Modelled Replacements in a Nanobody against Homeobox protein HD-8

The target was Homeobox protein HD-8 from Nosematidae, in a stretch that may be a single domain.

Target sequence: MDEKEYDTVIGLLKLKSMNKSQTPHVKSKKTLKQKRILERVFQITSYPSSITQQDISIILNIPQRSVQIWFQNARHKLKNRTNKDELLDDNNEIPPSVLFKLVNDNKI

Starting nanobody sequence: QVQLVESGGGLVQAEGSLRLSCLVSGDVENILNEGWYRQAPGKQREFVARINKNGRTNYADSVRGRFTISKDNSKKTLYLQMGSLQPEDTAVYYCRLATYLIYWGQGTQVTVSS

In silico complex, binder last:
């Protein structure tokens, strides 16, 4: 699947999400796999763009605000433990192909 | 399948220079950034330098102005030019490759004597 096909898939998922009833009343606990994928994204960038955060939200089925807060908390923990120079403030827009590879990798 | 092999470490006197190399072998897709980290005995591994796919570089404050990261895509090799070395730079240096997977090399020892 090439980059254009991945972009199409994420676009269709976003449209499907808009047409469905969301589950805003249920506090959801992140699964172990969801946490591992978020941690792996953090190893690529500490500052994912708003578009990347939206893509993560759709692909992982996590509210986008929860994704935003997760990265805020992760950055705070890193600053408290290490030099802030270790924050990865580049590669902020992660291609959907990379995000889907993370989700589909059986080794994560 | 993907392997990172560091070389160029060794013993050097204070104020000396070394150049580290990291050869990337195997079929690698979607390289997002490449970098150098180091770990001194009894300490946590720390960031040294990073270069992204667009050529933008970042350095730890402790090495800025003394170290230069670069890459040669035709040779699939990442470099770290280290100048004005001090005993505090003594560590095992690791290269790191970020794709959707994170790859680490085995490390190369750099020892700076006073």
């Amino acid at each position: 699947m090439d980059e254009k096909e991945y972009d199409t898939v994420i676009g269709l998922l976003k449209l499907k999400s808009m047409n469905k009833s969301q589950t805003p009343h249920v506090k959801s606990k992140k699964t172990l796999k969801q946490k591992r994928i978020l941690e792996r994204v953090f190893q690529i960038t500490s500052y994912p763009s708003s578009i990347t955060q939206q893509d993560i939200s759709i692909i992982l089925n996590i509210p986008q605000r929860s994704v935003q807060i997760w990265f805020q908390n992760a950055r705070h923990k890193l600053k408290n433990r290490t030099n802030k120079d270790e924050l990865l403030d580049d590669n902020n827009e992660i291609p959907p192909s990379v995000l889907f590879k993370l989700v589909n990798d059986n080794k994560i | 399948q993907v392997q990172l092999v560091e070389s160029g470490g060794g013993l050097v006197q204070a104020e000396g220079s070394l150049r580290l190399s990291c050869l990337v072998s195997g079929d690698v897709e979607n390289i997002l950034n490449e970098g150098w980290y180091r770990q001194a005995p009894g300490k946590q591994r720390e960031f040294v330098a990073r270069i992204n796919k667009n050529g933008r570089t970042n350095y730890a404050d402790s090495v800025r102005g003394r170290f230069t990261i670069s890459k040669d895509n035709s040779k699939k090799t990442l470099y770290l030019q280290m100048g004005s070395l001090q005993p505090e730079d003594t560590a095992v240096y690791y290269c790191r490759l970020a794709t959707y997977l994170i790859y680490w090399g085995q490390g190369t020892q750099v020892t700076v004597s006073s």

The effects on binding given here are plausible, but they and the structures are computed predictions, not measurements. Residues are numbered sequentially along each chain, not by an antibody scheme.

1. The first mutant carried three replacements in the starting nanobody: L32N in CDR1, N52L in CDR2 and Y100F in CDR3. L32 had packed on the target's I44 and made a backbone hydrogen bond to N91. N52 had only light contact with D90 and N91, while Y100 had packed on K101 and L102 and hydrogen-bonded to R40 through its backbone. Together the replacements were predicted to weaken binding to the target greatly, and the starting design remained the running best. The model gave no reliable placement for the mutant, so its contacts could not be read. Polar N32 would probably suit I44 less well than leucine did, but the three effects cannot be separated.

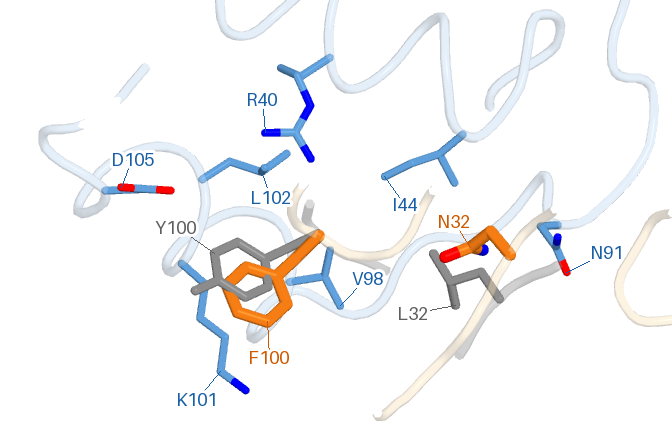
Close-up of Y100F and L32N, with old side chains in gray, new ones in orange and target residues in blue, including I44, N91, K101 and L102. Only one of the repeated predictions is pictured each time, with dashes for its possible hydrogen bonds; a bond that most other predictions lack is treated as absent in the text.

2. The second mutant had one replacement, Y100H in CDR3. Y100 lay against the target's K101 and L102, and its backbone hydrogen-bonded to R40. The predicted outcome of Y100H for engagement of the target was no change, and the replacement was not carried forward. H100 kept all three of these contacts. A likely reason is that histidine, though smaller than tyrosine, is also aromatic and can still cover K101 and L102.

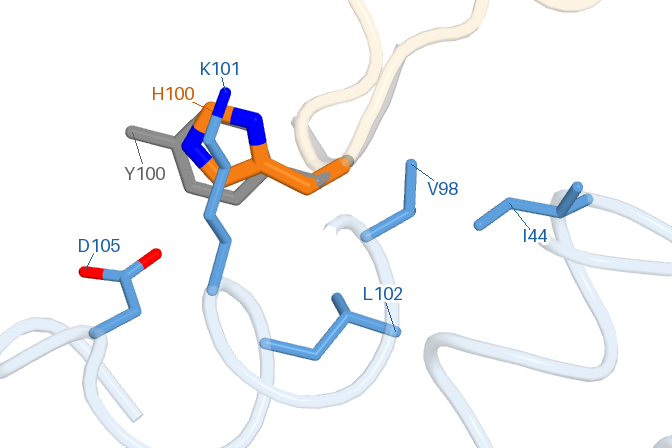
Close-up of Y100H, with target residues I44, V98, K101, L102 and D105 drawn.

3. The third mutant tested N33Q in CDR1. N33 sat near the target's I44, D90 and N91 but touched them only lightly. One would expect the N33Q variant, compared with the running best, to bind the target about as tightly, so N33 was kept. The side chain of Q33 gained hydrogen bonds to the backbone of I44 and to D89. Elsewhere in the binder, L32 reached V98, R50 packed on D89, and R56 formed a salt bridge with D90. The longer glutamine probably explains the new reach, but the contacts do not show why these additions brought no predicted gain.

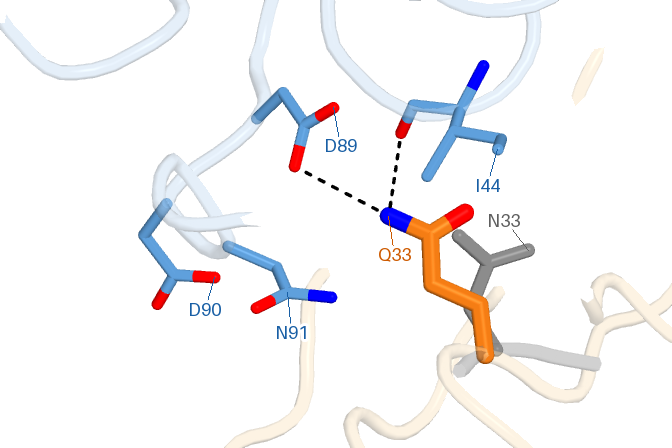
Close-up of N33Q, with target residues I44, D89, D90 and N91 drawn.

4. The fourth mutant carried L101I in CDR3. L101 was at the edge of the interface, in slight contact with the target's R40 and D105. Against the running best, L101I likely wins on binding, and it was carried forward into a new running best. I101 itself touched only R40, and lightly, while the binder's L32 now packed on V98. Leucine and isoleucine are equally hydrophobic in character and equal in size, so the local contacts do not account for the predicted gain.

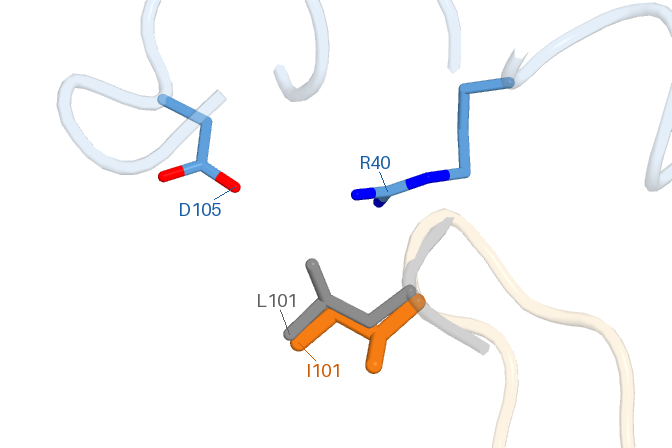
Close-up of L101I, with target residues R40 and D105 drawn.

5. The fifth mutant combined L32N in CDR1 with R50E and N58T in CDR2. In the running best, L32 packed on a hydrophobic patch of the target made up of I44, I94, P95 and V98. R50 formed a salt bridge with D90, and N58 lightly touched D89 and D90. The combination likely disfavors complex formation, by a large margin, and none of it was kept. No trustworthy pose was obtained, so the new contacts are unknown. R50E would place a negative charge where a positive one had paired with D90, which probably contributed, although the mutant does not isolate it.

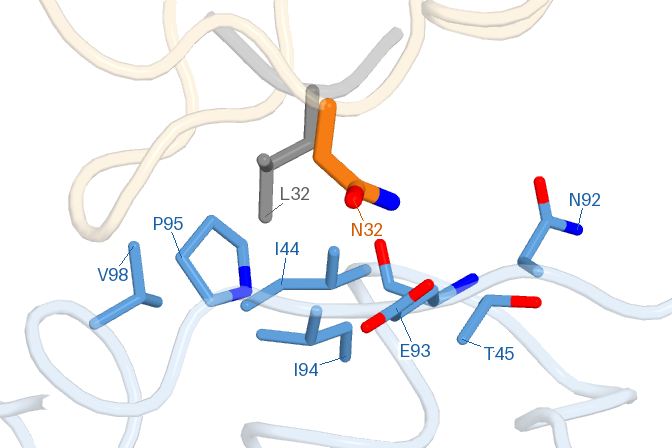
Close-up of L32N, with target residues I44, N92, I94, P95 and V98 among those drawn.

6. The sixth mutant joined N33M in CDR1 to Y100W and I102L in CDR3. The side chain of N33 hydrogen-bonded to the backbone of the target's I44. Y100 packed on K101, L102 and D105 and kept its backbone bond to R40, and I102 packed on Q43. The three replacements were predicted to weaken binding to the target, and the running best stood. M33 packed on L88 instead of bonding to I44. W100 kept the R40 bond and packed on V98, K101 and D105 but no longer on L102, and L102 of the binder still packed on Q43. R50 gained contacts with L87 and L88, while L32 lost V98. Methionine cannot replace the hydrogen bond of asparagine, a plausible part of the loss, but the shares remain unresolved.

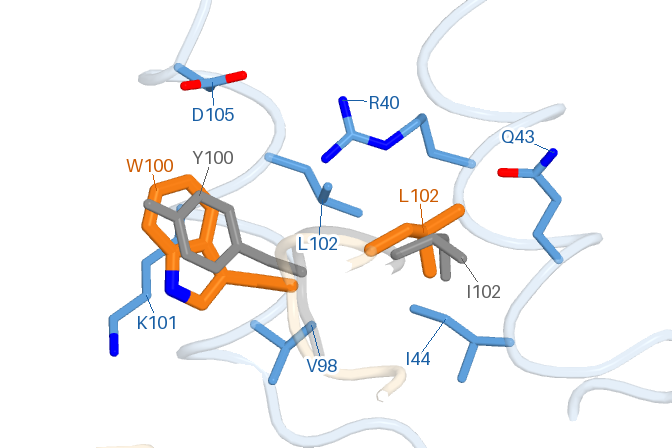
Close-up of Y100W and I102L, with target residues R40, Q43, V98, K101 and L102 among those drawn.

7. The seventh mutant placed Y100H in the running best, which now contained I101. Y100 packed on the target's K101, L102 and D105, with its backbone bonded to R40. The predicted outcome of Y100H for engagement of the target was no change, and Y100 stayed in place. H100 retained R40, K101 and L102 but not D105, and the binder's Y37 lost a hydrogen bond to E86. As in the starting design, the shared aromatic character of the two residues probably explains why the swap was tolerated.

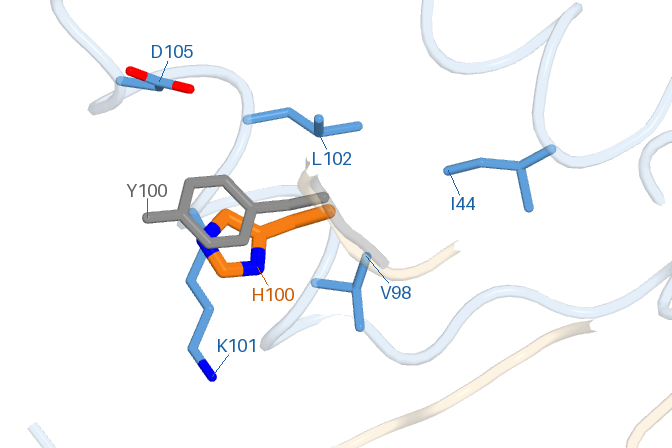
Close-up of Y100H in the design containing I101, with target residues I44, V98, K101, L102 and D105 drawn.

8. The eighth mutant carried N58H in CDR2. N58 made light contact with the target's D89 and D90. One would expect the N58H variant, compared with the running best, to bind the target more weakly, so N58 was retained. The binder shifted on the target, leaving H58 lightly touching D85 and D89. L32 moved from V98 to N91, N30 also lost V98, and N33 lost its bond to the backbone of I44. The bulkier histidine may have fitted poorly and prompted the shift.

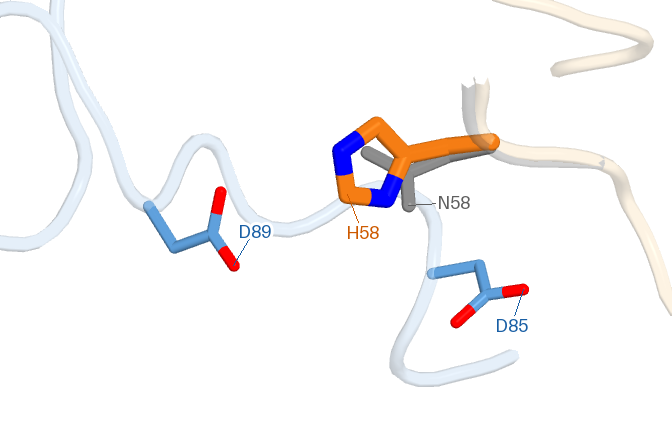
Close-up of N58H, with the old binder laid onto the new pose and target residues D85 and D89 drawn.

9. The ninth mutant carried T99L in CDR3. T99 barely met the target, with only slight contact to I44. Against the running best, T99L likely loses on binding, and heavily, so it was dropped. L99 made the same slight contact with I44, and the one recorded change elsewhere was that the binder's N30 no longer packed on V98. That seems too little to explain so large a predicted loss.

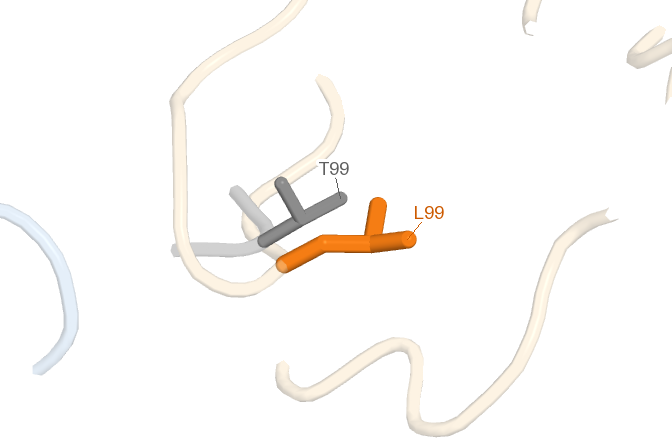
Close-up of T99L, with no target residue close enough to be drawn.

10. The tenth mutant carried N33P in CDR1. The side chain of N33 hydrogen-bonded to the backbone of the target's I44. N33P likely disfavors complex formation, strongly, and the running best was unchanged. P33 only grazed N91, and the binder shifted. N30 and L32 lost their packing on V98, L32 also left I44, and K53 gained contacts with D90. Proline has no side-chain group able to make the lost hydrogen bond, which probably accounts for part of the result.

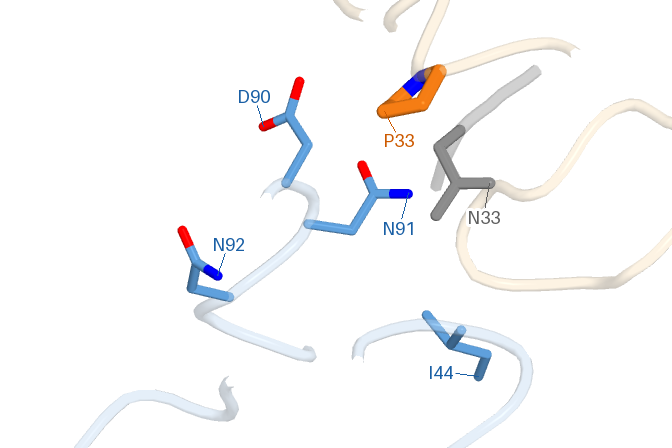
Close-up of N33P, with target residues I44, D90, N91 and N92 drawn.

11. The eleventh mutant carried T99D in CDR3, again where T99 lightly touched the target's I44. The replacement was predicted to weaken binding to the target and was not adopted. D99 still made only that slight contact. L32 gained a backbone hydrogen bond to N91 and R50 packed on L88, while Y37 lost its bond to E86 and A60 its packing on D85. A charged side chain near hydrophobic I44 is probably unfavorable, though the contacts do not settle the matter.

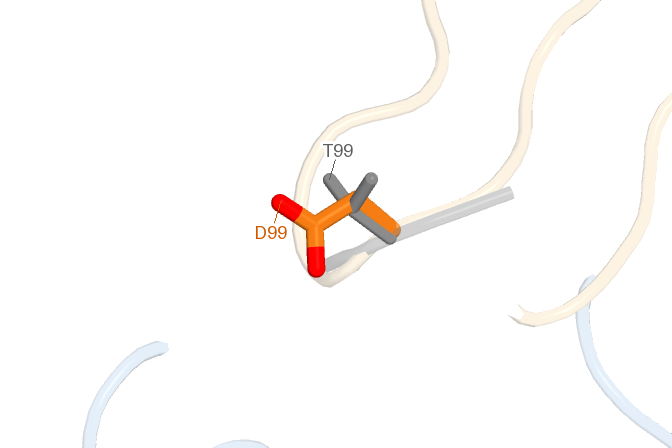
Close-up of T99D, with no target residue close enough to be drawn.

12. The twelfth mutant combined Y59D in CDR2 with R96P and I102H in CDR3. Y59 lightly touched the target's D85 and L88, the side chain of R96 hydrogen-bonded to the backbone of Q43, and I102 packed on Q43. The predicted outcome of the combination for engagement of the target was a large loss, and the running best stood. The pose was too uncertain to show any new contacts. P96 could not supply the side-chain hydrogen bond made by arginine, a likely contributor among three untested separately.

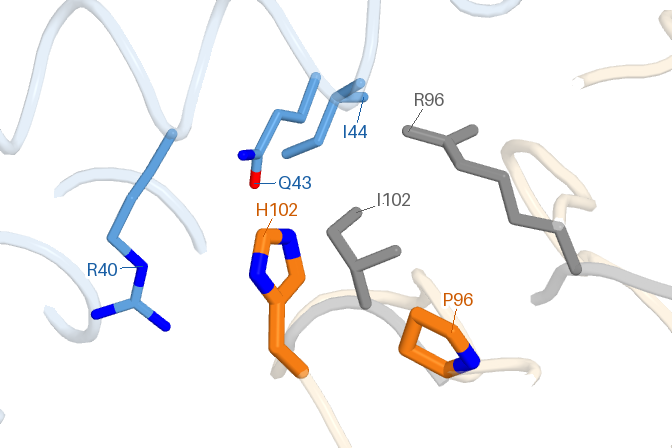
Close-up of I102H and R96P, with target residues R40, Q43 and I44 drawn.

13. The thirteenth mutant carried I101W in CDR3. I101 made only slight contact with the target's R40. One would expect the I101W variant, compared with the running best, to bind the target more weakly, so I101 was kept. W101 packed on R40, D105 and K107, a clear local increase in contact. Elsewhere, L32 exchanged V98 for N91, R50 gained L88, Y37 lost its bond to E86, and A60 no longer packed on D85. The large tryptophan probably gained its own contacts at the expense of others.

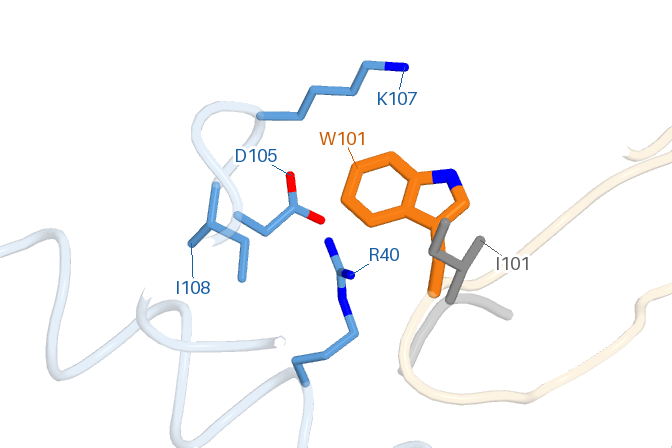
Close-up of I101W, with target residues R40, D105, K107 and I108 drawn.

14. The fourteenth mutant combined E29D in CDR1, R56N in CDR2 and I102T in CDR3. E29 formed a salt bridge with the target's K101, R56 lightly touched D89, D90 and N91, and I102 packed on Q43. Against the running best, the combination likely loses on binding by a wide margin, and it was set aside. No dependable pose emerged. R56N removes a positive charge beside two acidic target residues, which may have contributed, but the three replacements were not separated.

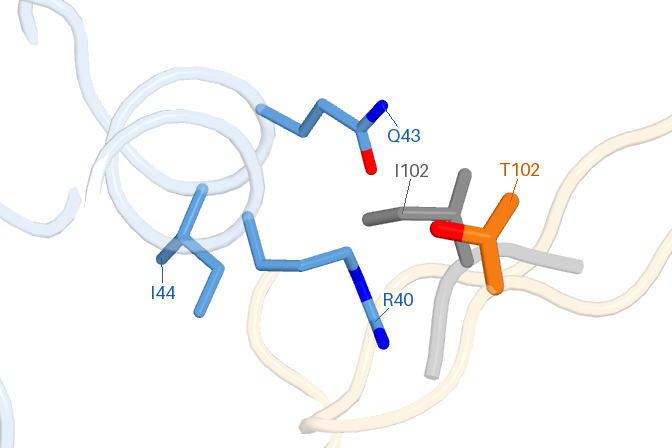
Close-up of I102T, with target residues R40, Q43 and I44 drawn.

15. The fifteenth mutant combined L32P and N33Q in CDR1 with Y100H in CDR3. L32 packed on the target's I44, I94, P95 and V98, and the side chain of N33 bonded to the backbone of I44. Y100 packed on K101, L102 and D105, with its backbone bonded to R40. The combination likely favors complex formation, and all three replacements were carried forward with I101. P32 kept the whole hydrophobic patch and added a backbone hydrogen bond to N92. Q33 kept the bond to I44, packed on it and bonded to D90, while H100 lost only D105. N30 moved from V98 to E3 and P95, and R50 bonded to the backbone of L88. The added CDR1 contacts probably helped, but no single replacement can be credited.

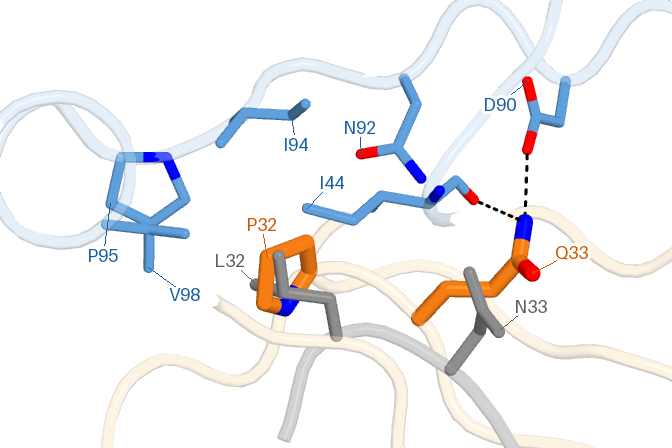
Close-up of L32P and N33Q, with target residues I44, D90, N92, I94, P95 and V98 drawn.

16. The sixteenth mutant carried T99R in CDR3. In the new running best, T99 lightly touched the target's I44 and V98. The replacement was predicted to weaken binding to the target severely, and T99 was retained. The mutant's placement could not be trusted, so no contacts were assigned to R99. A long, charged arginine beside two hydrophobic residues is a probable cause.

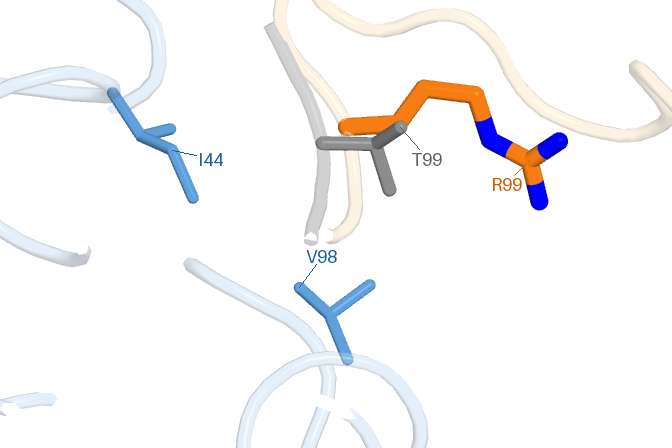
Close-up of T99R, with target residues I44 and V98 drawn.

17. The seventeenth mutant combined P32L and Q33G in CDR1 with H100Q in CDR3. P32 packed on the target's I44, I94, P95 and V98 and made a backbone bond to N92. Q33 packed on I44 and hydrogen-bonded to its backbone and to D90, while H100 packed on K101 and L102 with its backbone bonded to R40. The predicted outcome of the combination for engagement of the target was a large loss, and none of it was kept. L32 packed only on I44 and N91, G33 only grazed N91, and N30 returned to V98 from E3 and P95. Q100 kept every contact of H100. Glycine has no side chain with which to replace the bonds of Q33, so the loss probably arose at least partly in CDR1.

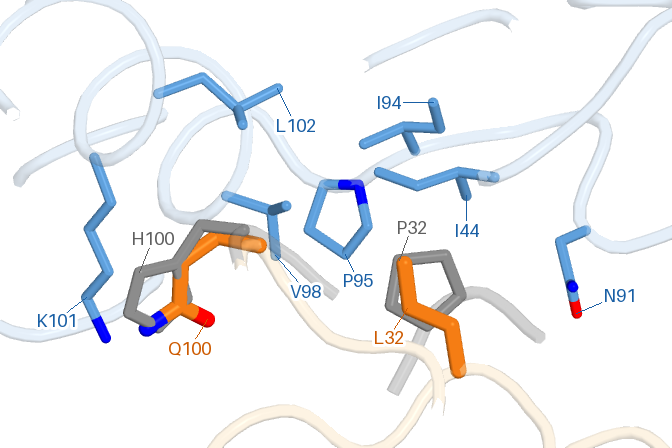
Close-up of P32L and H100Q, with target residues I44, I94, P95, V98, K101 and L102 among those drawn.

18. The eighteenth mutant combined N52K in CDR2 with H100E and I101W in CDR3. N52 packed on the target's D90 and N92 and hydrogen-bonded to N92 and to the backbone of D90. H100 packed on K101 and L102, with its backbone bonded to R40, and I101 lightly touched R40. One would expect this variant, compared with the running best, to bind the target far more weakly, so the running best was unchanged. The pose was not reliable enough to list contacts. I101W had been predicted to weaken binding by itself in the earlier running best, so it may have contributed here.

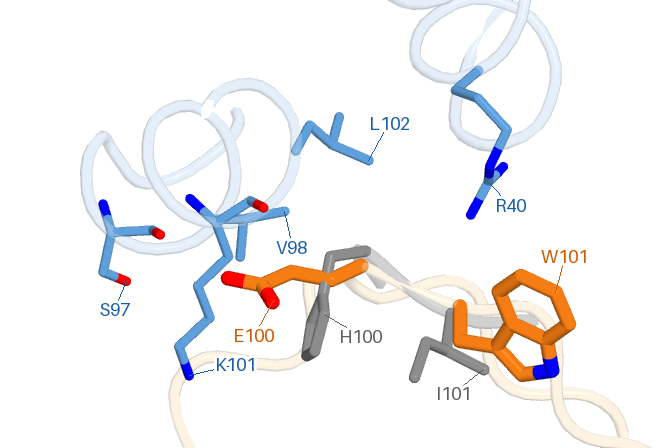
Close-up of H100E and I101W, with the variant laid onto the earlier design's pose and target residues R40, V98, K101 and L102 among those drawn.

19. The nineteenth mutant combined P32A in CDR1 with A98H and T99V in CDR3. P32 packed on the target's I44, I94, P95 and V98 and made a backbone bond to N92. A98 packed on I44, and T99 lightly touched I44 and V98. Against the running best, the combination likely loses on binding, again heavily, and it was not carried forward. The model offered no firm placement. Alanine is smaller than proline and would probably cover less of the hydrophobic patch, but the mutant does not isolate that effect.

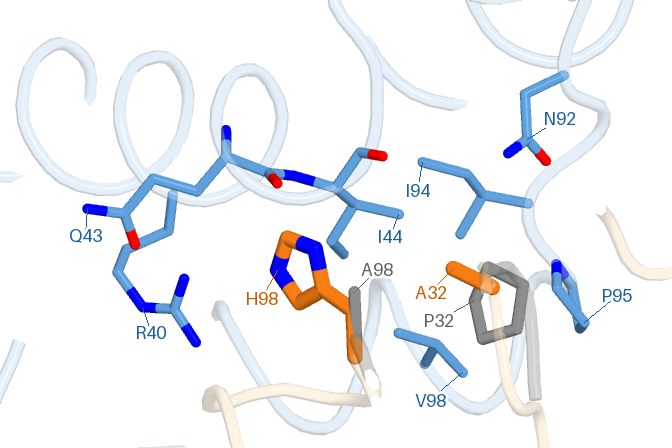
Close-up of P32A and A98H, with the variant laid onto the earlier design's pose and target residues I44, N92, I94, P95 and V98 among those drawn.

The overall best design was therefore the product of the fifteenth mutant, which differed from the start by L32P, N33Q, Y100H and L101I. It was predicted to bind far better than the starting nanobody, with moderate confidence in its modelled interface.

Final nanobody sequence: QVQLVESGGGLVQAEGSLRLSCLVSGDVENIPQEGWYRQAPGKQREFVARINKNGRTNYADSVRGRFTISKDNSKKTLYLQMGSLQPEDTAVYYCRLATHIIYWGQGTQVTVSS

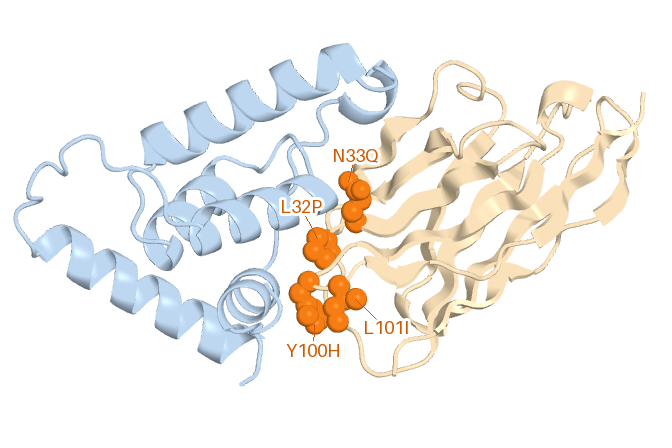
The whole final complex, with the target in pale blue, the binder in pale orange and the side chains that differ from the start as orange spheres.

Taken together, the predictions favor a binder that covers the target's hydrophobic patch of I44, I94, P95 and V98 while meeting the polar and acidic stretch from D89 to N92. Position 32 calls for a compact hydrophobic residue. Proline served in the best design, whereas asparagine, alanine and a return to leucine appeared only in losing combinations. Position 33 favors a side chain that can hydrogen-bond to the backbone of I44. Glutamine was neutral alone in the starting design and part of the later gain, while proline alone was costly.

Near D90, the predictions favor keeping R50 and R56 for their positive charge and N52 for its hydrogen bonds, though replacements there were tested only in combinations. N58 is also best kept, since histidine alone was predicted to weaken binding. In CDR3, an aromatic residue at position 100 suits K101 and L102, with tyrosine and histidine interchangeable when tested alone. R96 and I102 both contact Q43 and are prudent to retain, again on combined evidence only.

The clearest warnings concern positions with little direct contact. At position 99, leucine, aspartate and arginine were each predicted to weaken binding alone, so threonine should stay. At position 101, isoleucine was favored over leucine, and tryptophan was unfavorable despite its added contacts. More contact at one residue did not ensure a better predicted complex.